Redesigning a nanobody against GATA transcription factor 1

The surface this nanobody covered on GATA transcription factor 1, from flowering plants (Mesangiospermae), combined loops bearing aromatic and charged side chains with helical stretches containing leucine and arginine. All structures and binding effects described here came from computation, not measurement.

Target sequence, possibly a single domain: MEPPPPPAAAKERRRCWHCEAEETPQWRAGPYGPKTLCNACGVRFKSGRLVPEYRPANSPTFSSEKHSNSHRKILEMRRKNGVEV

Starting nanobody: QVQLVESGGGSVQAGGSLRLSCAASGNLPSSALMGWFRQAPGKEREGVAALRLSTGRTYYADSVKGRFTVSLDNAKNTVYLQMNSLKPEDTALYYCAATEIPLSSYTGRSEIRTYWGQGTQVTVSA

Computed backbone of the complex, before any changes:
């Protein structure tokens, strides 16, 4: 019988269900339930501006090609990418 | 239109296991999040577990981490929730859900769209 594997690593840290940030000063409720969004995404959710192109600038999934932390820039990116108006 | 059909609910004793299935039909964008919510009587509906279709990344509520596993069978367009080590506190109506944010420039506001299944009851007795 093989030796047992080492104990599983501590449960994976909580990740924002939107931007995948693992560190945030506060976890917030989102459309998926309590403590599912990092602080930045949660604020955007409450203000009605949480959209696929939004990422906090420090998000591990931020890509300047696809994302912005500015709602005005997001609308501009949609126009440039041929998104329906 | 997207339709979601759940199955697999039932009654088990504490410590038992159940597997829920959710078959999806219709067109979902790959950016959608598919997963499970639950609602116990007198409580708010809460997200349990979800999978991002485009990346396969999974997400879990703290209360179920290490006990529940969400997975996707692309060939069957079906998402599963394997529930192990069930507790009486897991008793709830479980809903399959698919959540997307349509790309719209009309208002510049997010219009989160969630498609819901009919719900399947999970009951865990002590």
């Amino acid at each position: 019988m093989e030796p047992p594997p080492p104990p599983a690593a501590a449960k994976e840290r909580r990740r924002c269900w939107h931007c995948e940030a693992e560190e945030t000063p506060q976890w917030r409720a989102g459309p998926y339930g309590p403590k599912t969004l990092c602080n930045a995404c949660g604020v955007r959710f409450k203000s009605g501006r949480l959209v696929p192109e939004y990422r906090p600038a420090n998000s591990p999934t931020f890509s300047s090609e696809k994302h912005s932390n500015s709602h005005r820039k997001i609308l501009e990116m949609r126009r440039k990418n041929g998104v329906e108006v | 239109q997207v339709q979601l059909v759940e199955s697999g609910g039932g009654s088990v004793q504490a410590g038992g296991s159940l597997r829920l299935s959710c078959a999806a039909s219709g067109n979902l964008p790959s950016s959608a999040l598919m997963g499970w919510f639950r609602q116990a009587p007198g409580k708010e509906r809460e997200g349990v577990a979800a999978l991002r279709l485009s990346t396969g990344r999974t997400y879990y509520a703290d209360s179920v981490k290490g006990r529940f596993t969400v997975s996707l069978d692309n060939a069957k367009n079906t998402v599963y929730l394997q529930m192990n080590s069930l507790k009486p506190e897991d008793t709830a109506l479980y809903y399959c859900a698919a959540t997307e944010i349509p790309l719209s420039s009309y208002t510049g506001r997010s219009e989160i769209r969630t498609y819901w299944g009919q719900g399947t009851q999970v009951t865990v007795s002590a």

Numbering runs sequentially along each chain, without an antibody scheme. In the starting model, the binder's CDR2 lay along target R15, W17 and E20, while its CDR1 and framework met target Y32. CDR3 reached from target P31 across L50 to the helix around R78. Every replacement was in the binder, and each trial was compared with the best design so far.

The first trial, S105L in CDR3, was expected to help binding. Serine had hydrogen-bonded to the backbone of target E84 and rested against V85. Leucine lay against target R79 instead, probably exploiting the hydrocarbon stem of the arginine. It was kept.

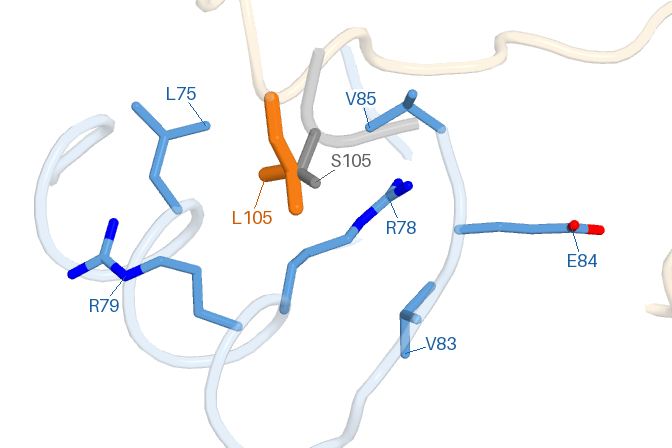
S105L near target R79, E84 and V85, with the old side chain gray, the new one orange and target residues blue. Here and below, any dashes link polar atoms that lie close in one sampled model; the description keeps to bonds found in a majority of the models.

G108E, also in CDR3, was predicted to help as well. Glutamate preserved glycine's backbone hydrogen bond to target H71, while adding packing on L75 and a salt bridge to R79. Filling space with a complementary charge plausibly outweighed the loss of a hydrogen bond from binder K65 to the target R13 backbone. E108 was carried forward.

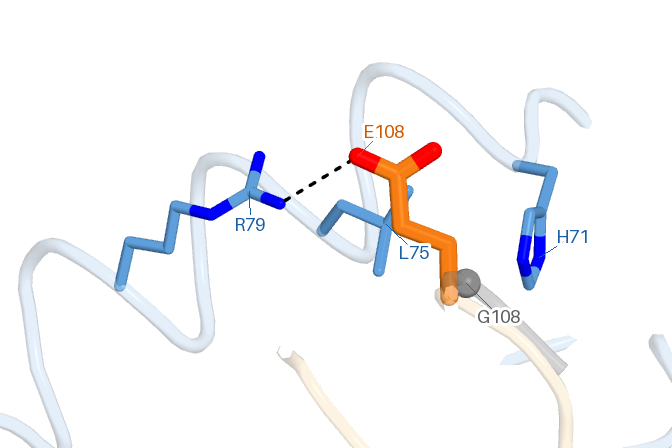
G108E with target H71, L75 and R79.

The third trial combined R52L, R57W and Y59E in CDR2 with L103A in CDR3, and was expected to hurt greatly. Binder R52 had hydrogen-bonded to the target W17 backbone, R57 and Y59 had engaged target E20, and L103 had nestled against target V51, L75 and R78. The variant could not be placed reliably, and no single replacement could be blamed.

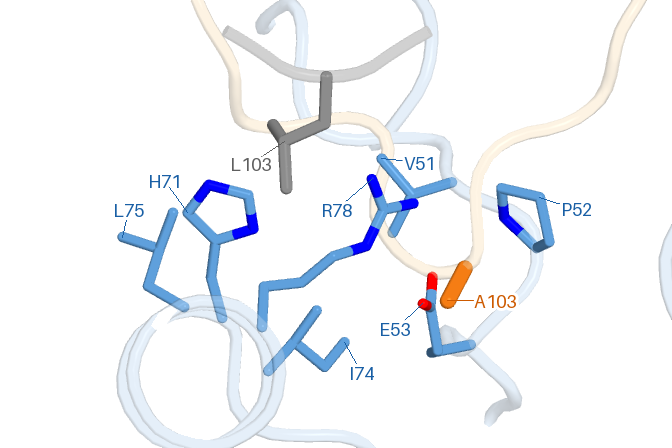
L103A laid onto the earlier design's pose, near target V51, L75 and R78.

L33D in CDR1 was expected to hurt badly. Leucine had leaned on target Y32, and the aspartate variant had no dependable bound model. Trading a nonpolar contact for a charge may have been costly in these surroundings.

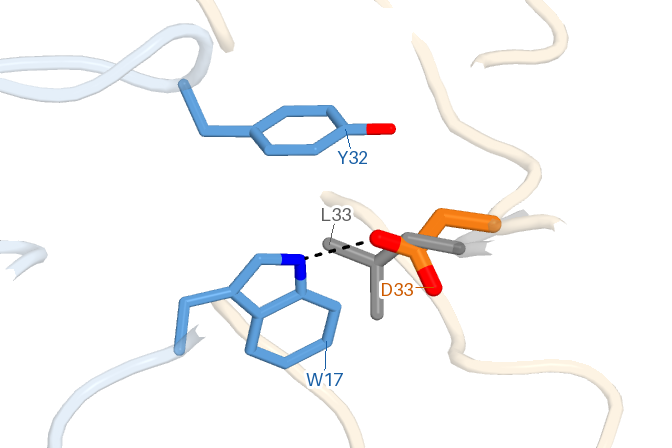
L33D beside target W17 and Y32.

A large predicted loss also followed R57Y. Arginine had formed a salt bridge with target E20, despite lying near the like charge of target R15. The variant's position was uncertain, but tyrosine cannot supply that salt bridge, suggesting that the attraction had mattered more than the repulsion.

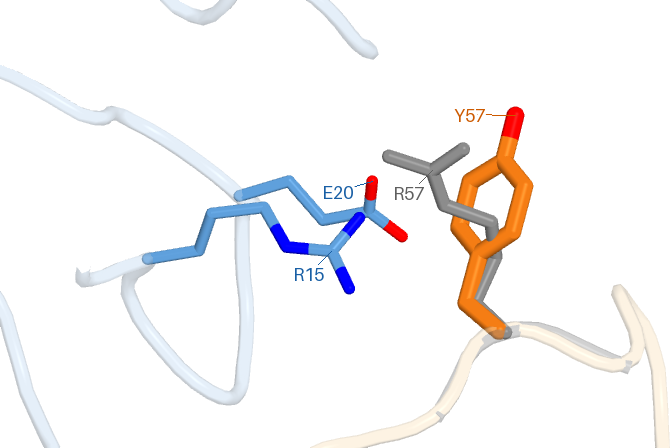
R57Y laid onto the earlier design's pose, with target R15 and E20.

R52K was expected to hurt severely, although it conserved the charge. Arginine's hydrogen bond to the target W17 backbone gave way to one from lysine to the H18 backbone, and lysine sat near positively charged target R55. Arginine's reach and bonding geometry apparently mattered beyond its charge.

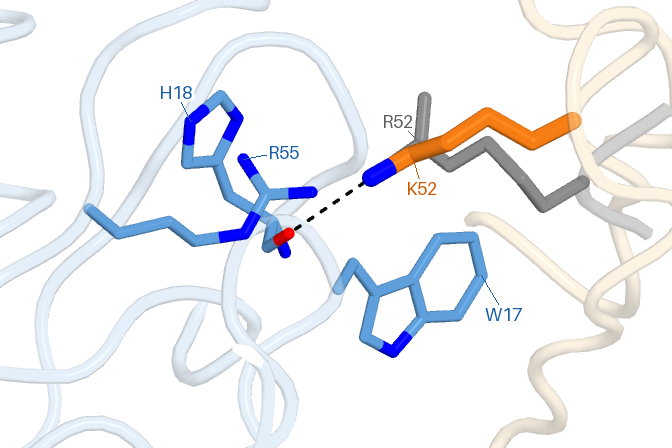
R52K with target W17, H18 and R55.

Together, L33M and Y59I were predicted to hurt. Methionine still touched target Y32. Isoleucine packed on target R15 and W17 but gave up tyrosine's packing and hydrogen bond with E20. Binder R52 also lost its bond to target W17, and binder I101 left target L50. Weaker anchoring of CDR2 was a plausible cause, though neither replacement was tested alone.

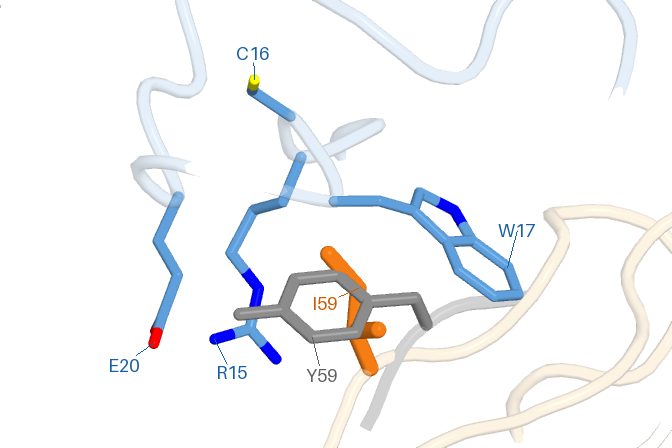
Y59I with target R15, W17 and E20.

The eighth trial made P102L, L105P, Y106I and E108Y in CDR3, and was expected to leave binding about the same. L102 grazed target V51, and position 106 still had no lasting contact. P105 left target R78 and R79 and only brushed V85, while Y108 kept the H71 and L75 contacts without the R79 salt bridge. New packing of binder Y59 on target R15 and binder I101 on target P52 may have compensated. The set was not adopted.

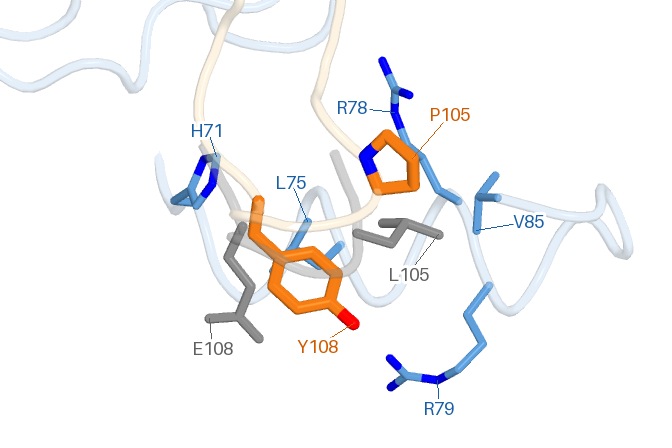
E108Y and L105P near target H71, L75, R78, R79 and V85.

Y59W was expected to hurt substantially. Tyrosine had packed on target W17 and E20 and hydrogen-bonded to E20, whereas tryptophan yielded no trustworthy pose. Its larger ring, lacking the hydroxyl, presumably could not do both jobs.

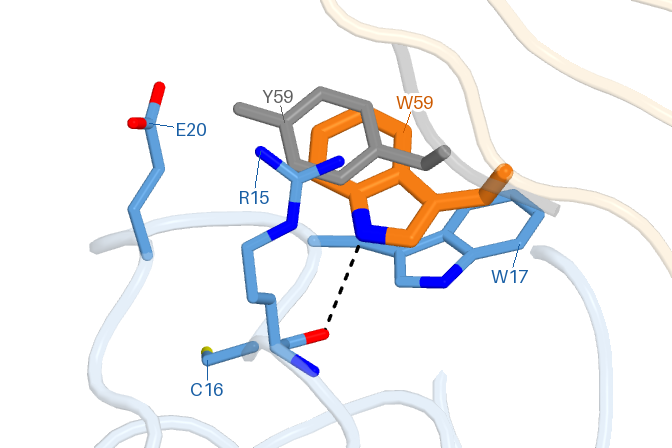
Y59W with target R15, W17 and E20.

Pairing T58Q with Y59M was likewise predicted to hurt greatly, leaving the binding arrangement unresolved. Binder T58 had bonded to target R15 through its backbone, which glutamine could in principle also do. That cast suspicion on the loss of tyrosine's ring and hydroxyl, without isolating it.

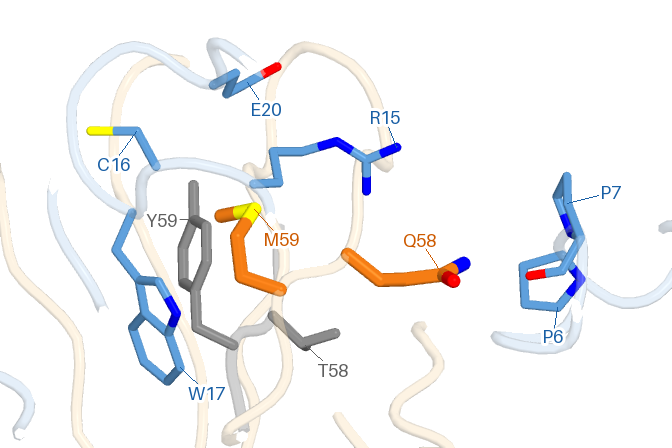
T58Q and Y59M near target R15, W17 and E20.

For I101L in CDR3, the expected effect was to hurt considerably. Isoleucine had touched target L50, and leucine added V51 and P52. However, binder L103 lost its packing on target V51, L75 and R78, gaining only a backbone hydrogen bond to R78. Moving the side-chain branch seemed to unseat this neighbor, at a cost that gains elsewhere did not repay.

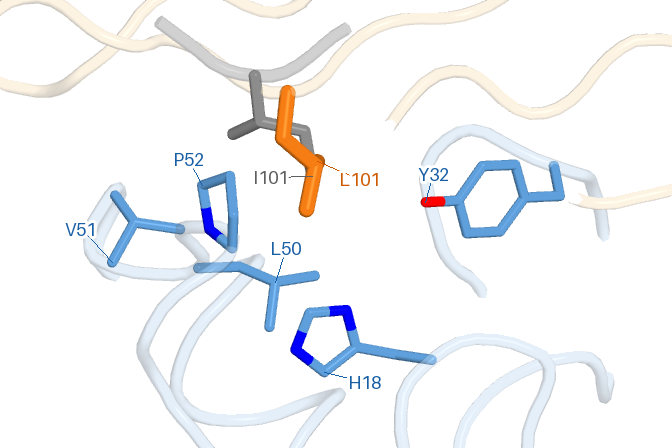
I101L with target L50, V51 and P52.

T99V and P102L, both in CDR3, were together expected to help. Valine packed on target Y32 as threonine had, but with a methyl replacing the hydroxyl, which may have suited the aromatic ring. Leucine skimmed target V51, where proline had made no stable contact. Elsewhere, binder E46, Y59 and D62 gained packing on target P34, R15 and R14, respectively, while binder S31 left target P52. Both replacements were kept, with the credit undivided.

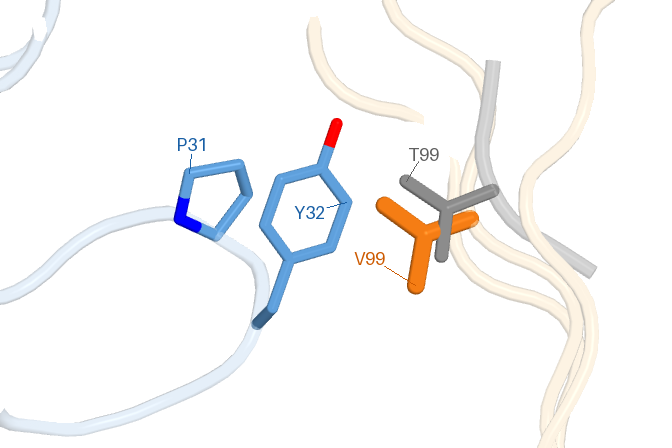
T99V beside target P31 and Y32.

Y59D was predicted to hurt sharply. Aspartate formed a salt bridge with target R15 and still touched W17, but lost tyrosine's contacts with E20. The new charge pair apparently could not substitute for a ring and hydroxyl spanning that patch.

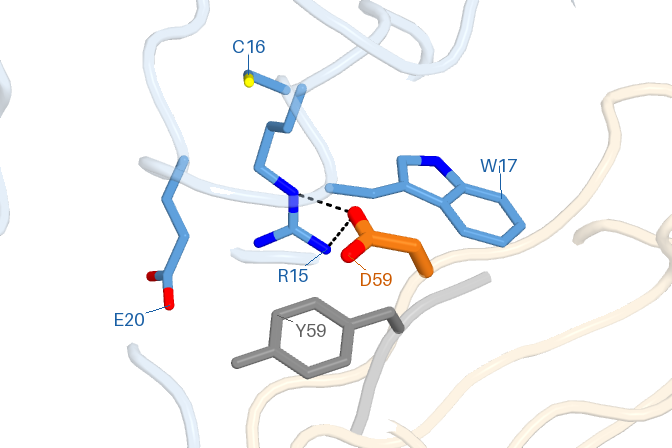
Y59D with target R15, W17 and E20.

The combination of V99L and L102I was expected to hurt a great deal. L99 reached target P31 as well as Y32, while I102 lost the light touch on target V51, and binder D62 stopped packing on target R14. These modest shifts did not explain so large a setback.

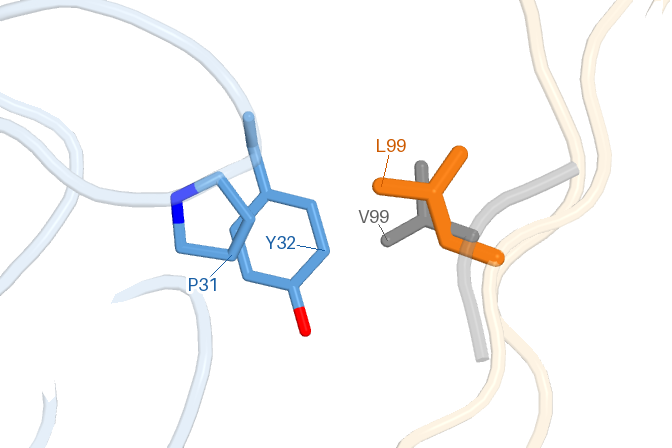
V99L beside target P31 and Y32.

V99A, too, was expected to hurt heavily. Alanine still contacted target Y32, so the contact pattern offered no clear reason. The smaller side chain may have covered the ring less fully or supported CDR3 less well.

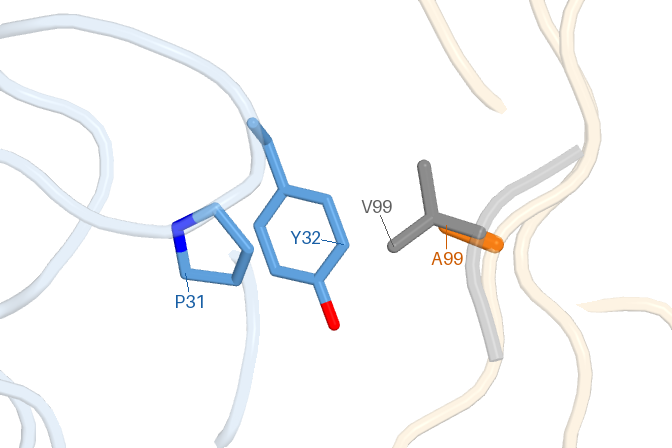
V99A beside target P31 and Y32.

The next trial joined L33D and M34L in CDR1, T58Y in CDR2 and I112V in CDR3, and was expected to help. Where leucine had packed on target W17 and Y32, D33 packed on Y32 and hydrogen-bonded to it. Position 34 remained without steady target contact, Y58 kept the backbone bond to target R15, and V112 retained target P31 but lost F45. Binder A50 and I101 gained packing on target Y32 and V51, respectively. Since L33D alone had fared badly in an earlier design, its effect seemed to depend on context. All four were kept, and none could be credited individually.

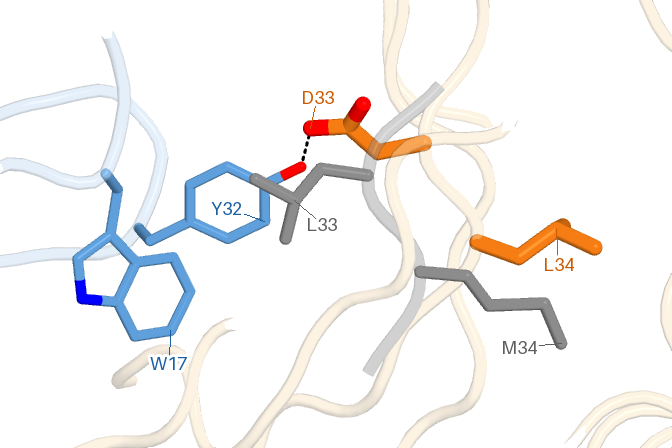
L33D and M34L near target W17 and Y32.

This last variant was the best overall, carrying L33D, M34L, T58Y, T99V, P102L, S105L, G108E and I112V. It was predicted to bind far better than the starting nanobody, with a confidently modelled interface.

Final nanobody: QVQLVESGGGSVQAGGSLRLSCAASGNLPSSADLGWFRQAPGKEREGVAALRLSTGRYYYADSVKGRFTVSLDNAKNTVYLQMNSLKPEDTALYYCAAVEILLSLYTERSEVRTYWGQGTQVTVSA

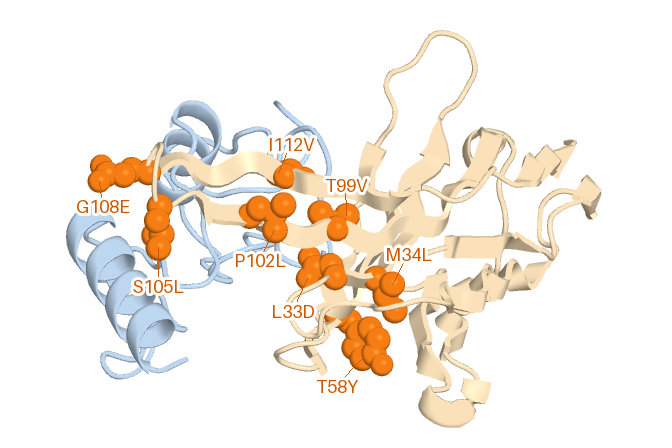
The whole final complex, with the target pale blue, the binder pale orange and side chains that differ from the start as orange spheres.

Against target R15, W17 and E20, the predictions favored arginines at binder positions 52 and 57 for hydrogen bonding and charge pairing, and tyrosine at 59 for its ring and hydroxyl. Every variant altering these fared worse, even a conservative swap. Beside target Y32, they favored compact valine at binder 99, with aspartate at 33 only in the company of other replacements. Along target L50, V51 and the nearby helix, they favored branched nonpolar side chains at binder 101, 103 and 105, with glutamate at 108 facing target R79, although a combined change including 105 and 108 was tolerated. They argued against shrinking 99, changing isoleucine's shape at 101, or gaining a new contact at the expense of an established one.